Engineer: The target is the SLH domain of Nostoc protein alr4550: SVSQFSDVQPTDWAFQALQSLVERYGCIAGYPNGTYRGNRALTRYEFAAGLNACLDRVNELIATA
The starting design is an 80-residue minibinder: MTRFERRREFIYNTLKDIAEDYIAVARAFLEAAADDDDPDDAYFDHDVYVDPDDPNVLVLVVSFEFDGDEDAVVRKVRIN
How does it sit?

Analyst: The binder's first helix runs from target Ile62 and Ala65 across to Trp13, placing binder Tyr22 against target Leu21, Phe47 and Leu51. Its strands cover target Phe47, Leu51 and Leu55, with salt bridges to Arg44 and Asp56. All structures and binding changes here are predictions, not measurements.

Engineer: Should the first trial, p.Arg7Met, p.Glu70Gln and p.Arg75Asn, be considered a downgrade from the start?

Analyst: Yes, a predicted downgrade. Binder Met7 loses arginine's hydrogen bonds to the backbone of target Ile62 and Ala65. Binder Asn75 trades bonds to target Asn52 and Asp56 for one to Asn59, while position 70 stays peripheral. No single mutation can be blamed.

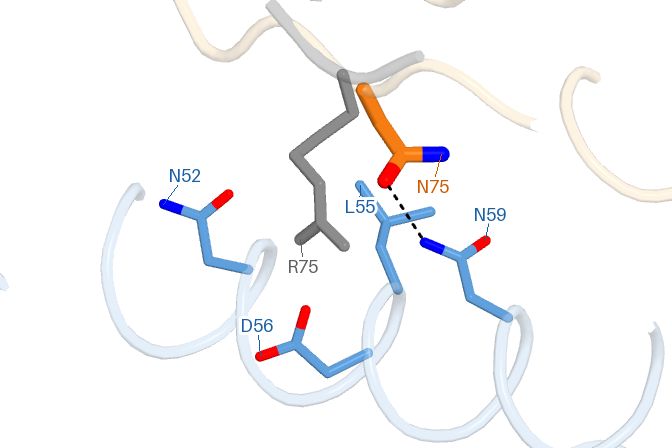
The p.Arg75Asn site, old side chain gray and new orange, with target Asn52, Leu55, Asp56 and Asn59 in blue. Dashes in these pictures mark polar contacts in a single prediction; a bond that most other predictions lack is treated as absent in the text.

Engineer: Is binding gained or reduced with p.Thr14Met, p.Asp17Trp, p.Ala24Phe and p.Asp71Phe?

Analyst: Sharply reduced, in the prediction. Binder Thr14 originally rests on target Tyr25, and binder Asp71 pairs with target Arg44. The variant cannot be placed reliably, so crowding by the larger side chains is only a guess.

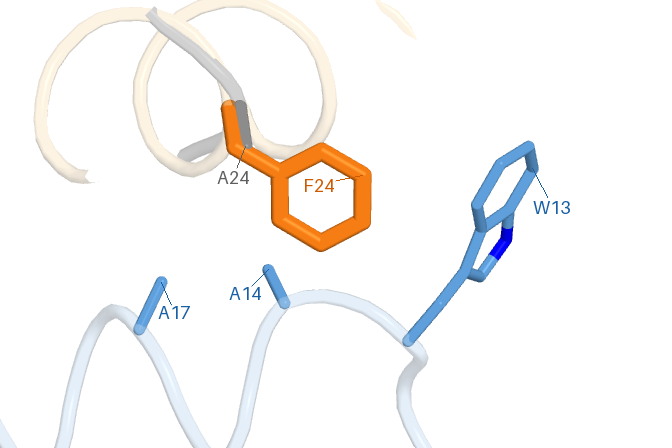
The p.Ala24Phe site with target Trp13, Ala14 and Ala17.

Engineer: Evaluate p.Asp21Asn, p.Phe29Gln and p.Asp69Glu: better binder, worse binder, or equivalent?

Analyst: Equivalent, as modelled. Binder Asn21 keeps the hydrogen bond to target Ser20. Binder Gln29 exchanges much of the ring's packing for hydrogen bonds to the backbone of target Ala29 and Tyr36, and binder Glu69 touches target Arg44 without the salt bridge.

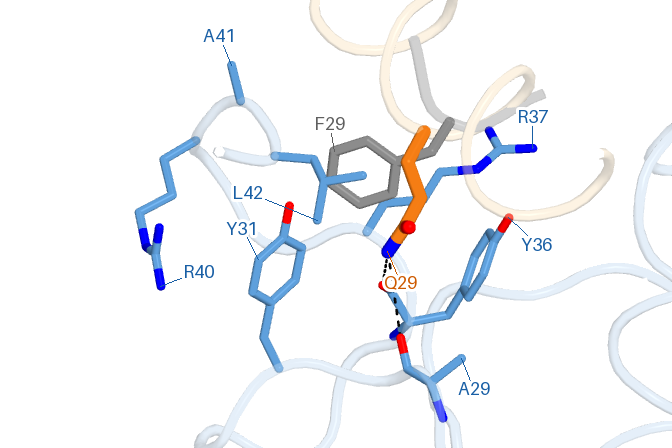
The p.Phe29Gln site with target Ala29, Tyr36, Arg37 and Leu42.

Engineer: Does p.Tyr22Val reduce binding to the target?

Analyst: Yes, it reduces predicted binding. Valine still touches target Leu21, Phe47 and Leu51, but loses Gly50 and tyrosine's hydrogen bonds to the target backbone. Whether those losses cause the drop is uncertain.

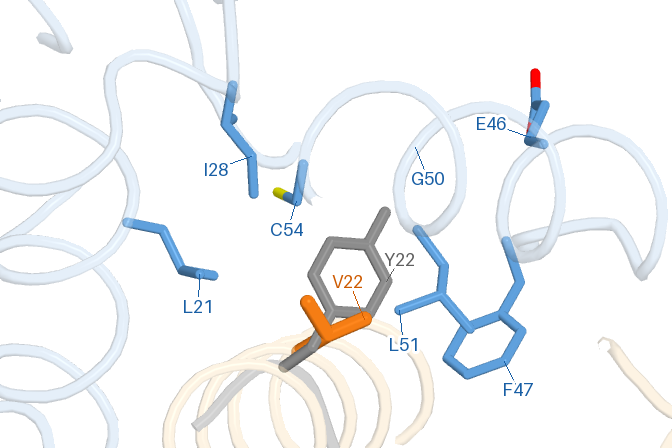
The p.Tyr22Val site with target Leu21, Phe47, Gly50 and Leu51.

Engineer: Is the variant with p.Ile18Val, p.Asp21Asn, p.Phe29Arg and p.Phe66Met a downgrade?

Analyst: No, a predicted upgrade, and it becomes the running best. Where phenylalanine only packed, binder Arg29 forms a salt bridge with target Glu46 and hydrogen bonds to the backbone of Arg37 and Arg40, despite the latter's like charge. Binder Met66 adds target Leu42, while binder Val18 and Asn21 keep their partners. The credit belongs to the set.

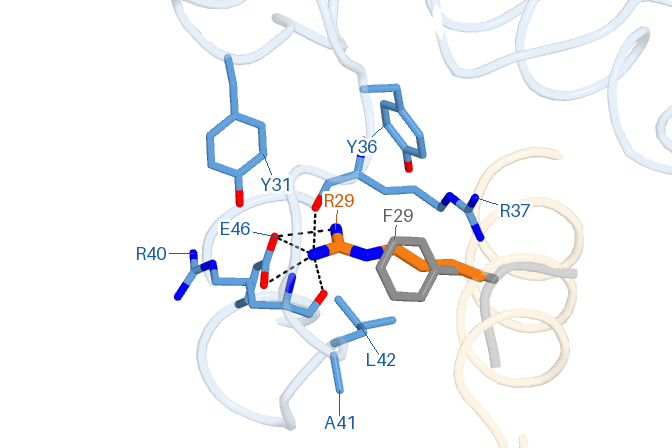
The p.Phe29Arg site with target Arg37, Arg40 and Glu46.

Engineer: Is binding gained or reduced with p.Arg75Leu?

Analyst: Neither; it is predicted to hold, and the running best stays. Leucine keeps the contact with target Leu55 but gives up the bonds to Asn52 and Asp56, suggesting that these polar links from the third strand add little net benefit.

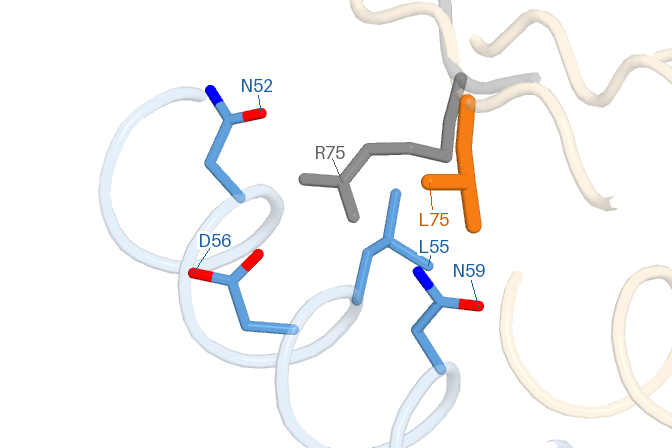
The p.Arg75Leu site with target Asn52, Leu55 and Asp56.

Engineer: Evaluate p.Ala26Tyr: better, worse, or equivalent?

Analyst: Computed to be equivalent. The tyrosine keeps target Phe47 and adds packing and a backbone hydrogen bond at Leu42. One helical turn away, binder Arg29 loses its salt bridge to target Glu46, which may cancel the gain.

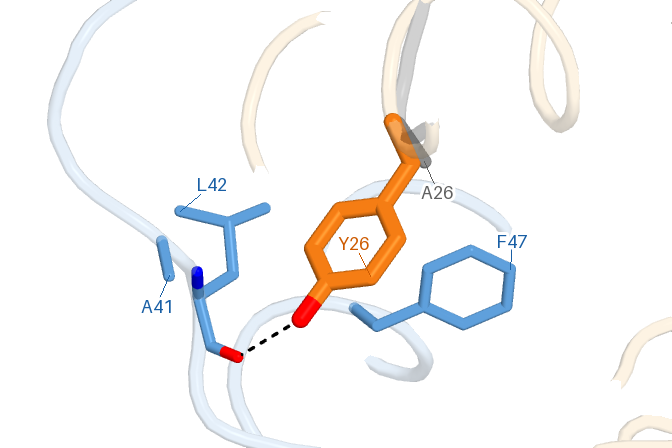
The p.Ala26Tyr site with target Ala41, Leu42 and Phe47.

Engineer: Do p.Arg27Tyr, p.Arg29Tyr and p.Leu60Tyr reduce binding?

Analyst: Yes, they are expected to. Binder Tyr27 stays on target Trp13, and binder Tyr60 adds target Leu51. Binder Tyr29 lies along the target loop from Tyr36 to Leu42 but cannot form a salt bridge with Glu46, a plausible cost that this trial does not isolate.

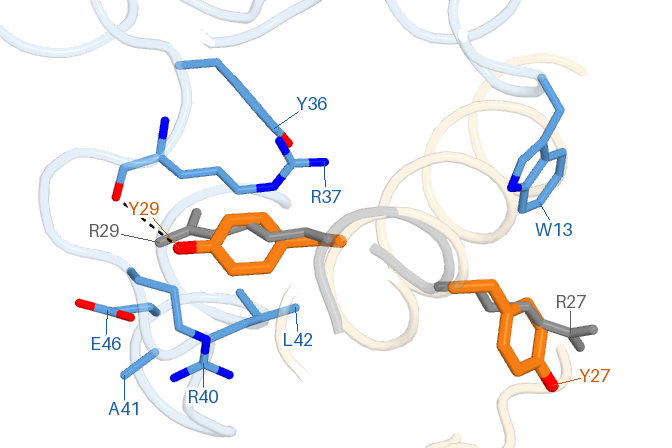
The p.Arg29Tyr and p.Arg27Tyr sites with target Trp13, Tyr36, Arg37 and Glu46.

Engineer: Should p.Asp17Tyr, p.Ala28Phe and p.Asp69Glu count as a downgrade from the running best?

Analyst: No, a slight predicted upgrade, and all are carried forward. Binder Ala28 reached only target Trp13, whereas the phenylalanine ring also meets Asp12, Ala14, Tyr36 and Arg37. Binder Tyr17 replaces a salt bridge to target Arg24 with packing and a hydrogen bond to Ser20. Binder Glu69 lacks the salt bridge to target Arg44. Added buried surface may outweigh the lost charge pairs.

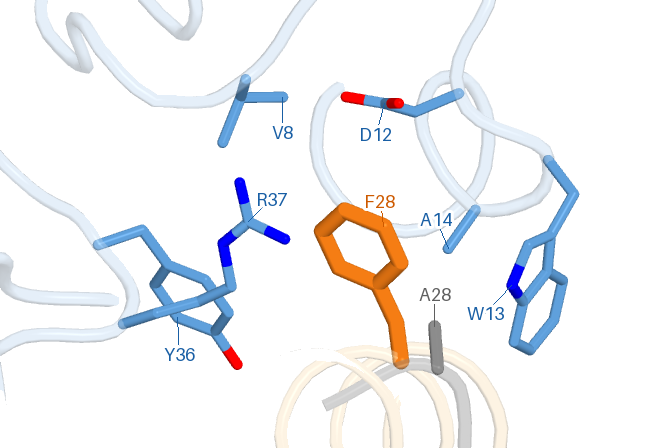
The p.Ala28Phe site with target Asp12, Trp13, Tyr36 and Arg37.

Engineer: Is binding gained or reduced with p.Arg29Gln?

Analyst: Neither; modelled binding is about unchanged. Glutamine keeps only target Leu42, losing Tyr31, Tyr36, Arg37 and the Glu46 salt bridge. That bridge therefore seems dispensable here.

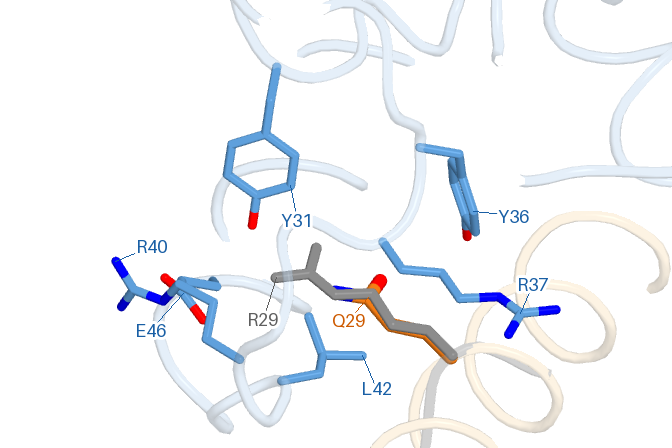
The p.Arg29Gln site with target Tyr31, Leu42 and Glu46.

Engineer: Evaluate p.Arg29Ile: better, worse, or equivalent?

Analyst: A worse binder, by prediction. Isoleucine touches target Tyr36 and Arg37 but loses Tyr31, Leu42 and Glu46. Since glutamine is tolerated, charge alone is an unlikely reason. A flexible polar side chain may suit this loop, and the binder's helix, better than a beta-branched hydrophobic one.

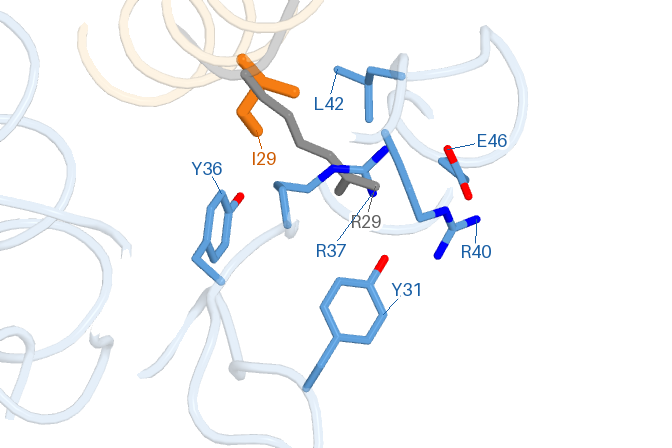
The p.Arg29Ile site with target Tyr36, Arg37, Leu42 and Glu46.

Engineer: Does p.Val77Phe reduce binding?

Analyst: No, it slightly increases predicted binding and joins the running best. On the binder's third strand, valine only grazes target Asn59 and Ile62. Phenylalanine lies against both and reaches Leu55, probably covering more of that helix's hydrophobic face.

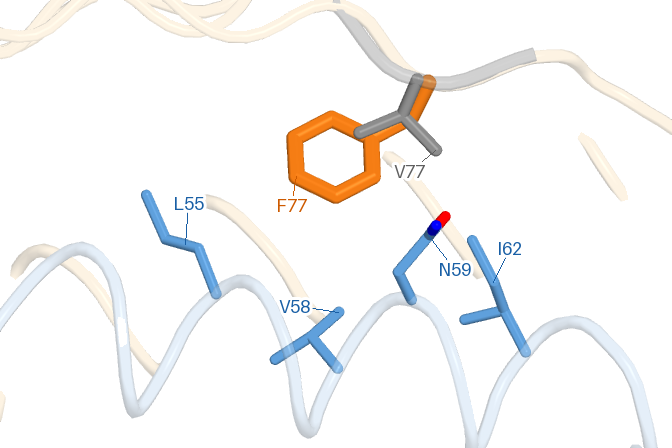
The p.Val77Phe site with target Leu55, Asn59 and Ile62.

Engineer: Is the variant with p.Phe28Ala, p.Arg29Gln and p.Glu31Ala a downgrade?

Analyst: Yes, a large predicted downgrade. Binder Phe28 and Glu31 both hold target Trp13. The alanines lose it and sit near target Phe5 instead, suggesting a local rearrangement. Because p.Arg29Gln alone is tolerated, suspicion falls on the alanines or the combination.

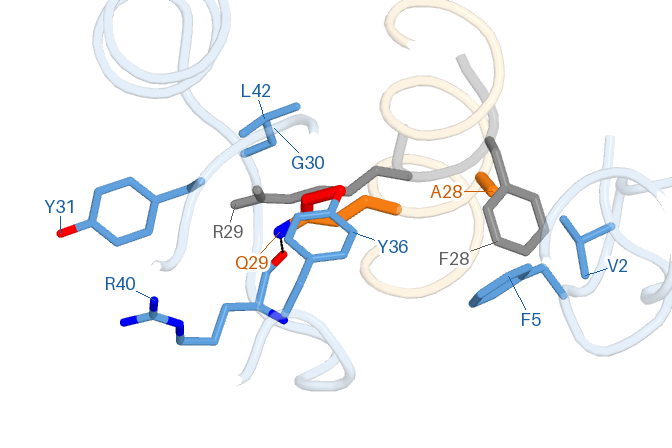
The p.Arg29Gln and p.Phe28Ala sites with target Val2, Phe5, Tyr36 and Leu42.

Engineer: Is binding gained or reduced with p.Leu15Tyr, p.Ala24Tyr and p.Glu31Trp?

Analyst: Greatly reduced, as computed. In the running best, binder Ala24 and Glu31 lie against target Trp13, and binder Leu15 skims target Leu55 and Val58. Large rings may not fit, but no trustworthy arrangement emerges to show the cause.

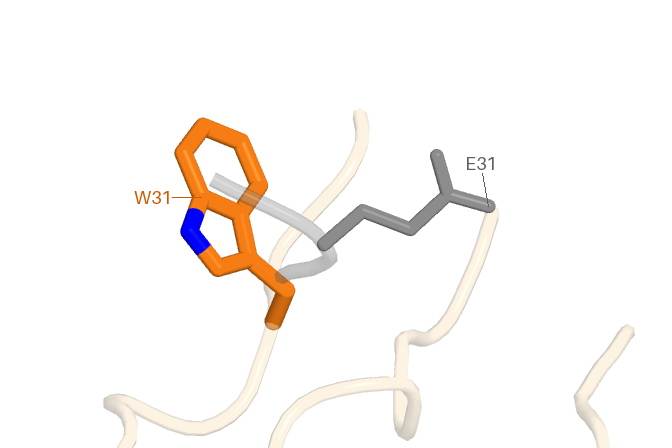
The p.Glu31Trp site, with the old binder laid onto the new pose and no target residue near enough to draw.

Engineer: Evaluate p.Tyr22Ser: better, worse, or equivalent?

Analyst: Equivalent in the prediction. Serine gives up tyrosine's broad packing and backbone hydrogen bonds, hardly reaching target Leu21, Phe47 and Leu51. The contacts do not explain why this is tolerated when valine is not. Valine's branching might matter, or the mutations adopted since might compensate.

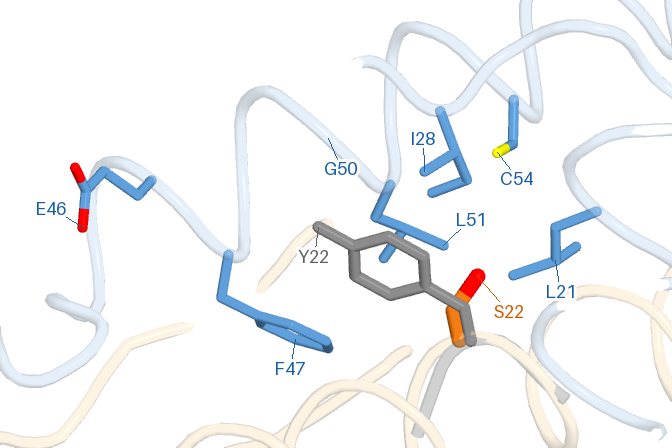
The p.Tyr22Ser site with target Leu21, Phe47 and Leu51.

Engineer: Does p.Tyr17Asp reduce binding?

Analyst: No, predicted binding holds. Aspartate loses target Ser20 but restores the salt bridge to Arg24 and the hydrogen bond to Tyr25. Binder Tyr17 stays, though it probably contributes little to the gain it arrived with.

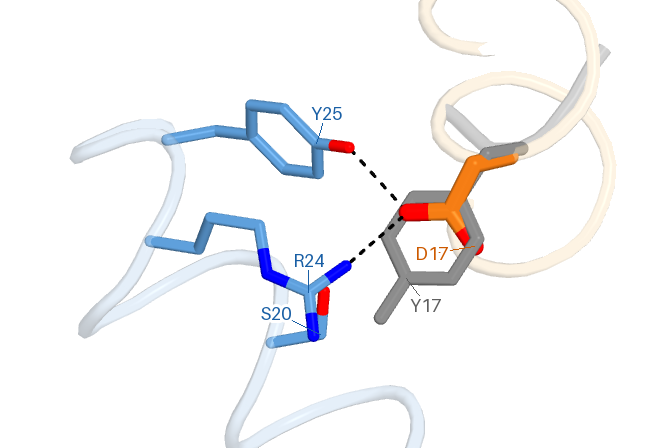
The p.Tyr17Asp site with target Ser20, Arg24 and Tyr25.

Engineer: Should p.Ile11Thr, p.Ala26Met and p.Phe77His be considered a downgrade?

Analyst: No, essentially a lateral move, as modelled. Binder Thr11 nearly lets go of target Ile62, and binder His77 swaps packing for a hydrogen bond to target Asn59. Binder Met26 adds target Leu42 alongside Phe47, possibly offsetting those losses.

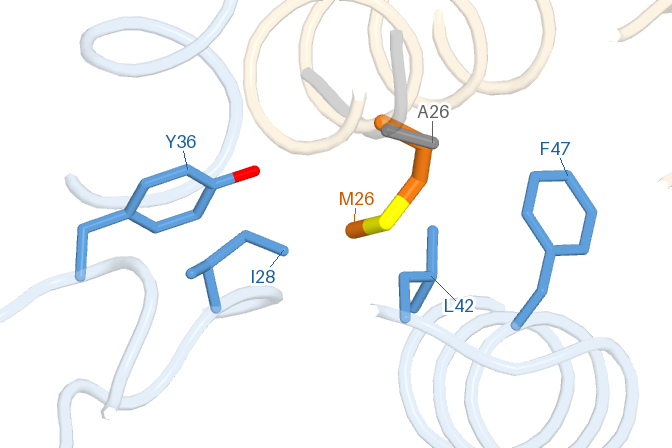
The p.Ala26Met site with target Ile28, Tyr36, Leu42 and Phe47.

Engineer: Which design is best overall?

Analyst: The one carrying p.Asp17Tyr, p.Ile18Val, p.Asp21Asn, p.Ala28Phe, p.Phe29Arg, p.Phe66Met, p.Asp69Glu and p.Val77Phe. It is predicted to bind far better than the start, with a confidently modelled interface.
Its sequence is: MTRFERRREFIYNTLKYVAENYIAVARFRLEAAADDDDPDDAYFDHDVYVDPDDPNVLVLVVSFEMDGEEDAVVRKFRIN

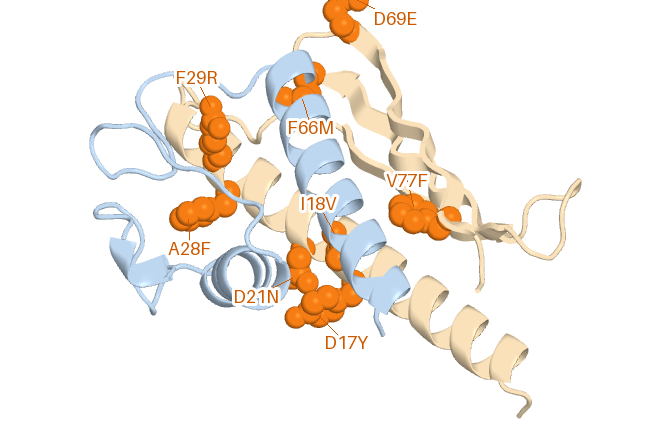
The whole final complex, target pale blue and binder pale orange, with side chains that differ from the start as orange spheres.

Engineer: What does this target want from a binder?

Analyst: The predictions favor a hydrophobic center, with binder Val18, Tyr22, Val25, Val62, Phe64 and Met66 covering the target surface around Leu21, Phe47, Leu51 and Val58. They also favor aromatic rings at either end. Binder Phe77 on target Leu55 and Ile62 helps slightly by itself, while binder Phe28 beside target Trp13 is supported only by combined mutations.

At binder position 29, they favor a flexible polar residue, arginine or glutamine. There is latitude elsewhere on the binder: position 17 accepts tyrosine or aspartate, 75 arginine or leucine, 26 alanine or tyrosine, and 22 even serine in the best design.

They disfavor valine at binder position 22 and isoleucine at 29. They also argue for keeping binder Ala24 small and preserving Phe28 and Glu31 around target Trp13, since every large predicted loss includes a change there, although always alongside other mutations.